Mutating a minibinder against an MPN domain-containing protein

Our target is an MPN domain-containing protein from Deinococcus.

Target sequence: MILRIPEVLWKELWSHAFRDAPRECVGLLAGNGNLVQAVYPLINVAHDPTRQYFADPQRLVRAMKVMQSEGMELLGIYHSHPNGPSVPSMTDVRNAEYDVPYLILNLRDAEVGAYLLPSKEQVDVQVA

Starting binder: QEVDLSNPDEMVEAVKDLLDQNLRRTIGSARLIIRALEKKGGRWREASERLKKLLPEYERRAQ

Co-folded model of the target and the binder:
């Protein structure tokens, strides 16, 4: 599986992640097929947001409604590890509710990994 | 298009509308929303319970 992300939207992902640090960021990737066409930053309302993420439900629902009105589908979920690796934690695997790629941005090393969860199958990300 | 998502009843209807329009892509979000609403308590917990009762039918159709 390959997920394609335009460079301008790729920069938006990293901008959101660095802006929210040391808190983990969370957001949605939307588009059609395997091409991301929009980024929806969400608000992390986790109890311990420097070590966990949990999307604010009002922002999540609003993003999903806009996505549908624009004829787009959910293509991925992203979150950051400000001080951890670009691989899913056991908590990430346990809490996974989506059947689309999870992108994990490692801020310290500027690395990203993408996975289907809970299997941990890697997804190839192509920045264009 | 102005939905008041600070209103628990409108939140429930918004989630139902999303599930009705694009079930496969929305079902994961619905599960997360249910957990988040439960944590908020009060009327939000009641909204969570309403969605929990609807979810099994949607899950069956999503398979």
């Amino acid at each position: 599986m390959i997920l394609r992300i335009p460079e301008v939207l790729w920069k938006e992902l990293w901008s959101h992640a660095f802006r929210d640090a040391p808190r983990e960021c969370v957001g949605l990737l939307a588009g059609n097929g395997n091409l991301v066409q929009a980024v929806y930053p969400l608000i992390n309302v986790a109890h311990d947001p420097t070590r966990q993420y949990f999307a604010d439900p009002q922002r999540l629902v609003r993003a999903m409604k806009v996505m549908q009105s624009e004829g787009m589908e959910l293509l991925g979920i992203y979150h950051s590890h400000p001080n951890g690796p670009s691989v899913p934690s056991m908590t990430d695997v346990r809490n996974a509710e989506y059947d689309v790629p999870y992108l994990i941005l490692n801020l310290r090393d500027a690395e990203v990994g993408a996975y289907l969860l809970p299997s941990k199958e890697q997804v190839d990300v192509q920045v264009a | 298009q102005e939905v008041d998502l600070s209103n628990p009843d409108e939140m429930v209807e918004a989630v139902k509308d999303l599930l009705d329009q694009n079930l496969r892509r929305t079902i994961g979000s619905a599960r997360l929303i249910i957990r988040a609403l439960e944590k908020k308590g009060g009327r939000w917990r009641e909204a969570s319970e309403r969605l929990k009762k609807l979810l099994p039918e949607y899950e069956r159709r999503a398979q």

Every structure and every effect on binding here is computed, and none is measured.

Variant 1. We begin with I33→R + A36→V, both in the binder's second helix. I33 rests against the target's P57, L60 and V61, and A36 against its F54 and P57. In comparison to the incumbent, our starting design, this binder shows a large loss of predicted affinity. It cannot be placed reliably on the target. A charge on a hydrophobic patch is a plausible culprit, but so is crowding by valine, and we cannot separate the two.

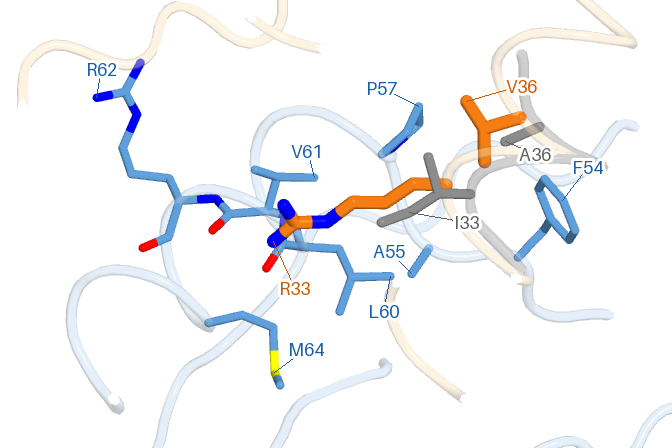
I33→R + A36→V laid onto the earlier design's pose near target F54, P57, L60 and V61, with old side chains gray, new ones orange and target residues blue. Only one of the repeated predictions is pictured each time, with dashes for its possible hydrogen bonds; the description keeps to bonds found in a majority of the models.

Variant 2. Next is V3→L, in the binder's opening loop, where valine leans on the target's K65. The variant is predicted to bind about as well as the incumbent, which we keep. Leucine makes the same contact, and binder D17 gains a salt bridge to K65. The extra carbon seems to add little.

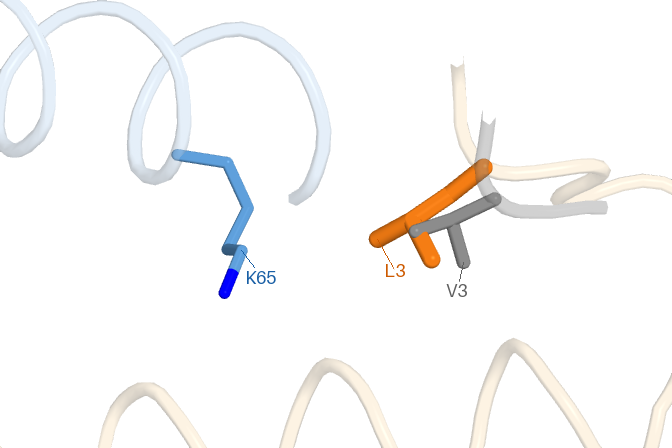
V3→L beside target K65.

Variant 3. K40→I replaces a lysine in the second helix that only grazes the target's P57. According to the prediction, it makes the binder worse at holding the target, and we drop it. No dependable bound structure emerges. So faint a contact hardly explains the loss, though the positive charge may be useful near the target's acidic D56.

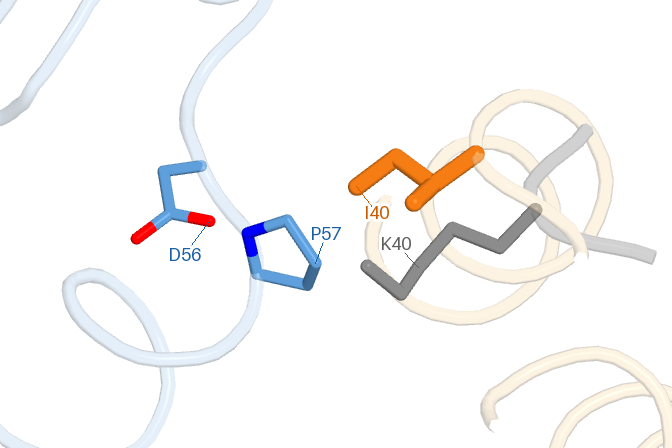
K40→I with target D56 and P57.

Variant 4. K40→L replaces the same lysine at the edge of target P57. Compared with the incumbent, this binder shows a loss of predicted affinity, so lysine stays. Leucine does settle against P57, and polar contacts form with the target's R62 and K65, but binder M11 leaves target V61. With two hydrophobic replacements faring poorly, we can infer that this position prefers a polar or charged side chain.

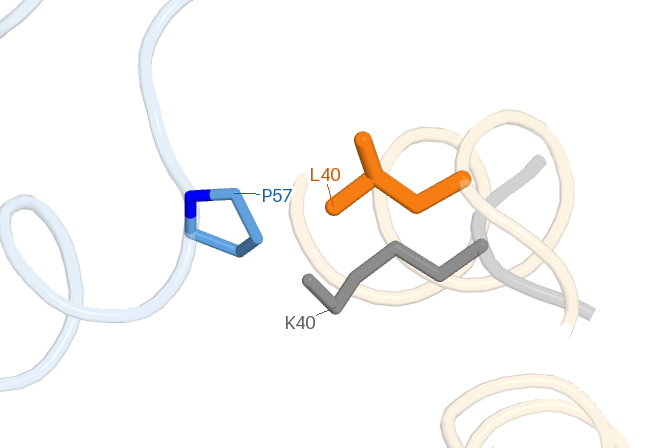
K40→L beside target P57.

Variant 5. M11→V takes us to the first helix, where methionine lies across the target's P57, Q58 and V61. The variant is predicted to bind less avidly than the incumbent, and we set it aside. Valine only brushes V61, so it is probably too short to span the gap to the target.

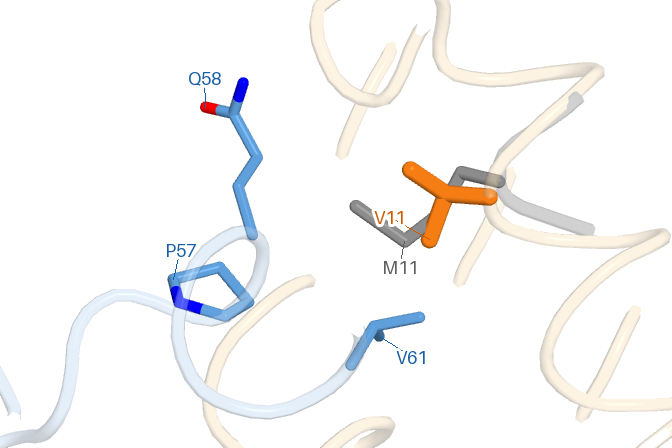
M11→V with target P57, Q58 and V61.

Variant 6. L18→A changes a leucine in the same helix that nestles against the target's M64, K65 and Q68, with a backbone hydrogen bond to Q68. The prediction is that the binder becomes worse at holding the target, so we keep leucine. Alanine makes only glancing contact with M64 and Q68. The likely cost is the nonpolar surface that leucine buried.

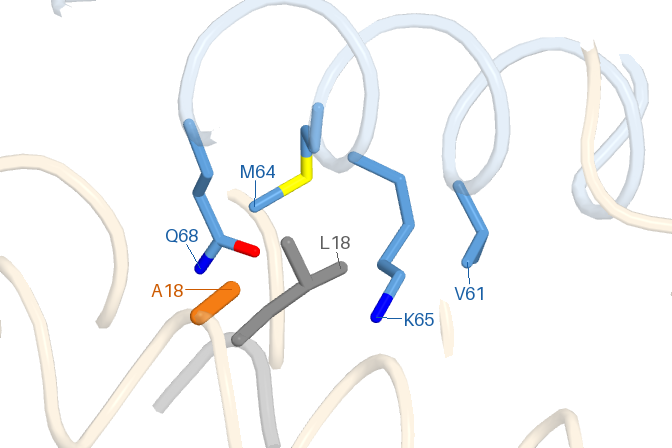
L18→A with target M64, K65 and Q68.

Variant 7. Now consider L5→A + Q21→L. In the opening loop, L5 touches the target's Q58, V61 and R62 and hydrogen-bonds to Q58 through the backbone, while Q21, in the first helix, just reaches target Q68. Relative to the incumbent, the binder shows essentially no change in predicted affinity, and neither mutation is kept. A5 retains only the backbone bond, L21 rests on Q68, and binder D4 pairs with target K65. The mutations may offset each other, or both may matter little.

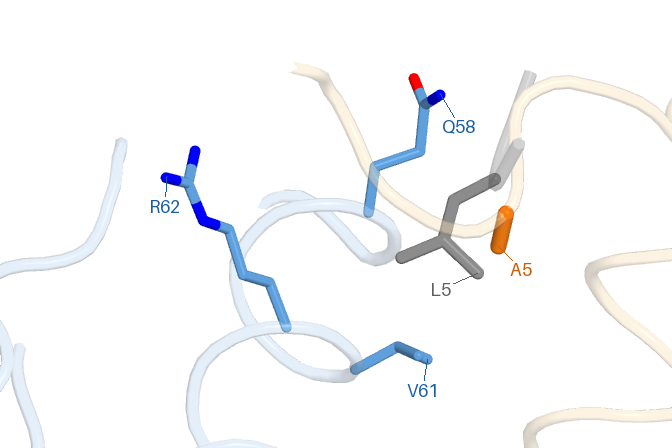
L5→A with target Q58, V61 and R62.

Variant 8. L5→N changes that leucine alone, again at target Q58, V61 and R62. This variant is expected to bind about as well as the incumbent, which remains. Asparagine keeps the backbone bond and also hydrogen-bonds to the backbone of Q58, while giving up V61 and R62. Elsewhere, binder D17 meets target K65, and binder R35 meets target N95. Leucine's hydrophobic contacts here appear to be replaceable.

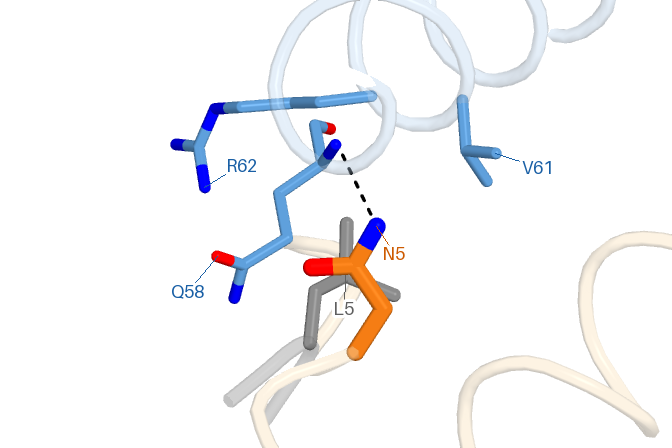
L5→N with target Q58, V61 and R62.

Variant 9. L32→N alters a second-helix leucine lying against the target's E97 and Y98. According to the prediction, the binder is no better or worse at holding the target, and we stay with leucine. Asparagine still touches Y98 and forms a backbone hydrogen bond with E97, and the bridge from binder D17 to target K65 recurs. This partly polar target loop evidently accepts a polar neighbor of similar shape.

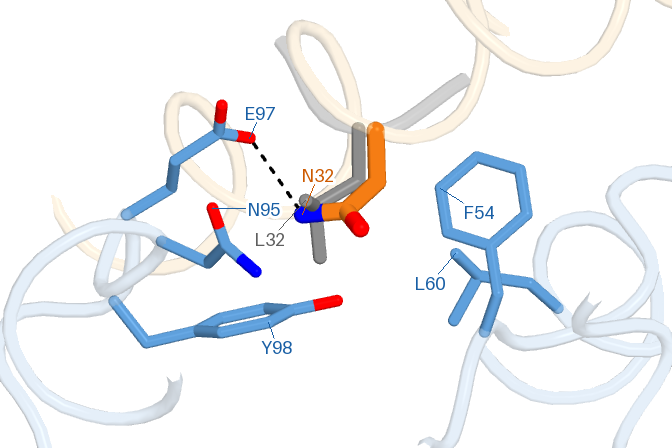
L32→N with target F54, E97 and Y98.

Variant 10. R35→K comes one helical turn later, where arginine touches the target's F54 and forms a salt bridge with its E97. In comparison to the incumbent, the binder shows a gain in predicted affinity, and it becomes the new incumbent. Lysine keeps the salt bridge but not the F54 contact in this model. The contacts do not explain the gain, although a slimmer cation may fit more easily.

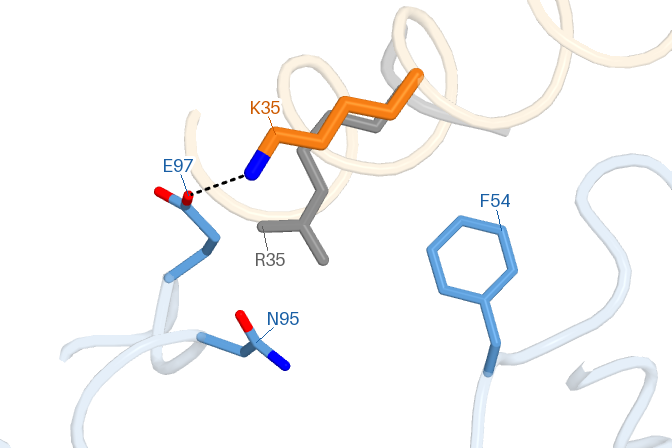
R35→K with target F54, N95 and E97.

Variant 11. G28→A adds a methyl group in the second helix, where glycine scarcely meets the target's E97 and Y98. The variant is predicted to bind more avidly than the incumbent, so we carry it forward along with K35. Alanine sits against both residues, while binder D17 pairs with target K65 and binder K40 closes on target P57. The methyl probably fills a small gap, and alanine also favors a helix more than glycine does.

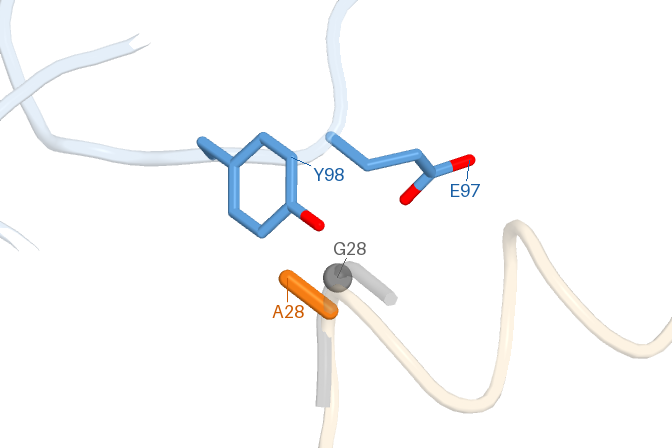
G28→A with target E97 and Y98.

Variant 12. M11→L + I33→V changes both helices. In the incumbent, M11 touches the target's Q58, and I33 its P57, L60 and V61. According to the prediction, the pair makes the binder better at holding the target, and both join the incumbent. L11 stays on Q58, and V33 keeps P57 and L60. Binder V15 now reaches target V61, L18 reaches Q68 and W44 reaches Q58, while the D17 salt bridge disappears. The helices may be settling more snugly, but we cannot credit either mutation alone.

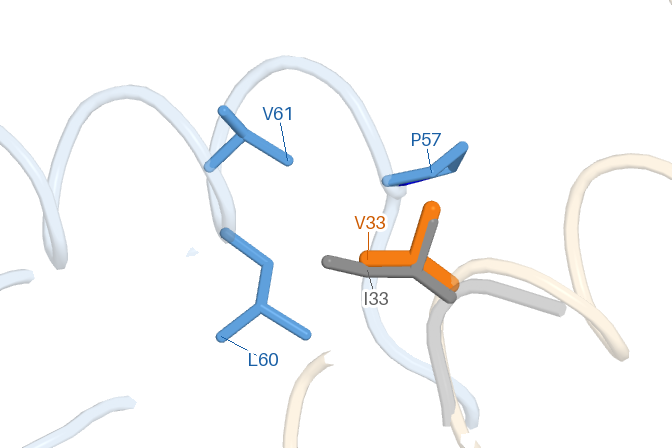
I33→V with target P57, L60 and V61.

Variant 13. Next is L11→M + Q21→R. L11 touches the target's Q58, and Q21 now both touches and hydrogen-bonds to its Q68. Against the incumbent, the binder shows no real change in predicted affinity, so neither is adopted. Methionine spreads over P57, Q58 and V61, and arginine touches Q68 without the hydrogen bond. Binder L5 loses its bond to Q58, V15 leaves V61, and K39 leaves target F54. Gains and losses seem to balance, and position 11 apparently accepts either methionine or leucine.

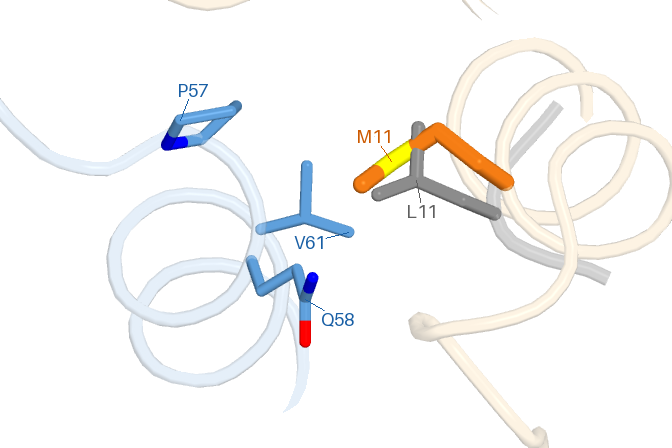
L11→M with target P57, Q58 and V61.

Variant 14. L5→E + L18→I replaces the leucine on target Q58, V61 and R62 and the leucine on target M64, K65 and Q68. The variant is expected to bind far less avidly than the incumbent, and we discard it. Its position on the target is too uncertain for us to read contacts. Earlier variants cast suspicion on position 18, where isoleucine branches close to the backbone, but a negative charge at position 5 could also be responsible.

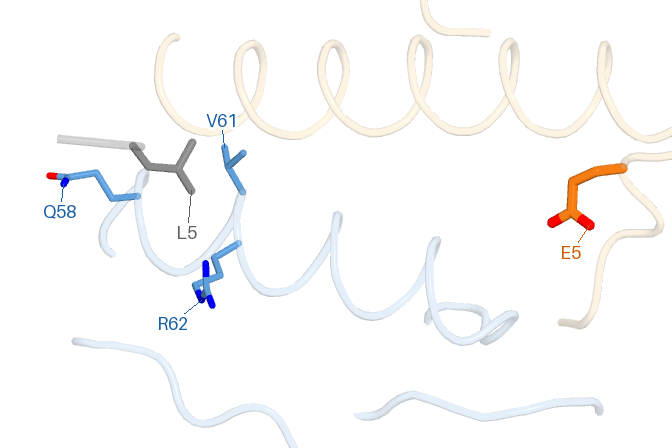
L5→E laid onto the earlier design's pose, with target Q58, V61 and R62.

Variant 15. L32→V returns to the leucine against target E97 and Y98. The prediction makes this binder worse at holding the target, and the incumbent stands. Valine keeps both contacts and adds target L60. Binder R24 and R25 gain salt bridges to target E73 and D99, respectively, but binder R31 loses its bridge to E97. Since asparagine was tolerated, shape may matter more than hydrophobicity: valine's early branch could shift how the helix sits.

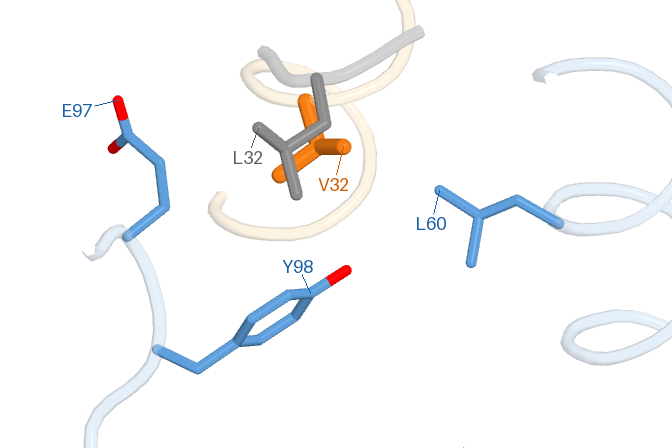
L32→V with target L60, E97 and Y98.

Variant 16. S29→W changes a second-helix serine that lies against the target's L60 and M64 and hydrogen-bonds to its Y98. Compared with the incumbent, the binder shows a large loss of predicted affinity, so serine stays. Tryptophan reaches target M64, M67 and L74 but abandons L60 and the Y98 bond. Despite some new contacts elsewhere, binder R25 loses its salt bridge to target E73, and binder Q21 and A28 lose contact with Q68 and E97. The ring is probably too big and displaces its neighbors.

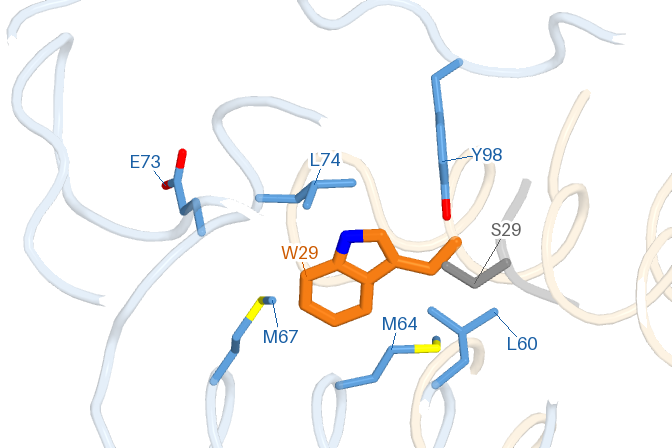
S29→W with target L60, M64, M67, L74 and Y98.

Variant 17. S6→L takes us back to the opening loop, where serine skims the target's Q58. The variant is predicted to bind less avidly than the incumbent, and we leave it behind. L6 takes over the backbone bond to Q58 from binder L5, which also loses target V61 and R62. Binder L11 gains V61, and R25 gains target D99. The bulkier residue seems to rearrange the loop, though similar L5 losses were tolerated earlier, so the explanation is incomplete.

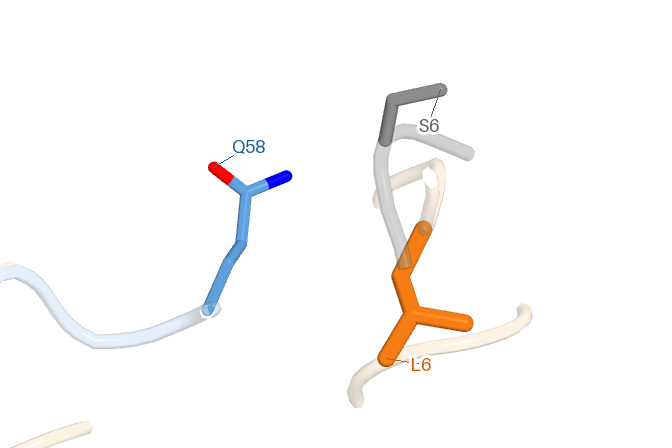
S6→L beside target Q58.

Variant 18. S6→G removes the side chain of that same serine next to target Q58. According to the prediction, the binder is no better or worse at holding the target, and the incumbent is unchanged. Glycine also just skims Q58, and binder N22 gains a hydrogen bond to target Q68. Staying small appears to matter more here than having a hydroxyl.

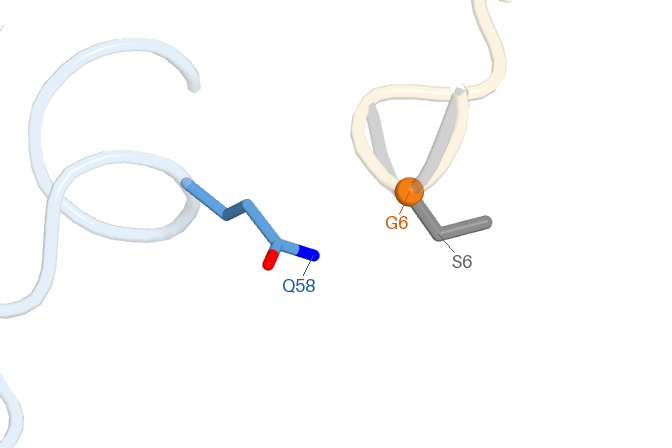
S6→G beside target Q58.

The best design overall is variant 12, which carries M11→L + G28→A + I33→V + R35→K. It is predicted to bind far better than the starting design, with a confidently modelled interface.

Final binder: QEVDLSNPDELVEAVKDLLDQNLRRTIASARLVIKALEKKGGRWREASERLKKLLPEYERRAQ

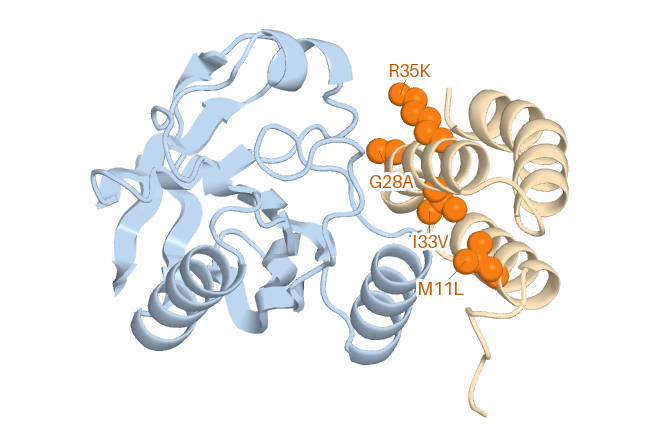
The final complex, with the target pale blue, the binder pale orange and side chains that differ from the start as orange spheres.

So what does this target want? The predictions favor nonpolar side chains along its helix from P57 to Q68. That means leucine at binder position 18 against M64, K65 and Q68, leucine or methionine at 11 near Q58, and a modest hydrophobe such as valine at 33 against P57 and L60. Binder V15, A36 and L37 complete that surface.

At the target's E97 and Y98, the predictions favor a close fit: alanine over glycine at binder position 28, a small hydrogen-bonding serine at 29, and leucine or asparagine at 32. Positive charges border this region, with binder R25 on target E73, and R31 and K35 on target E97. Lysine is preferred to arginine at 35, and to either hydrophobe tried at 40. Binder positions 3 and 5 are more forgiving.

The predictions argue against shortening binder residues 11 or 18, adding bulk at 6 or 29, and putting valine at 32. They also disfavor I33→R + A36→V and L5→E + L18→I as pairs. Extra contacts alone are a poor guide, since several variants gain them and are still predicted to bind less well.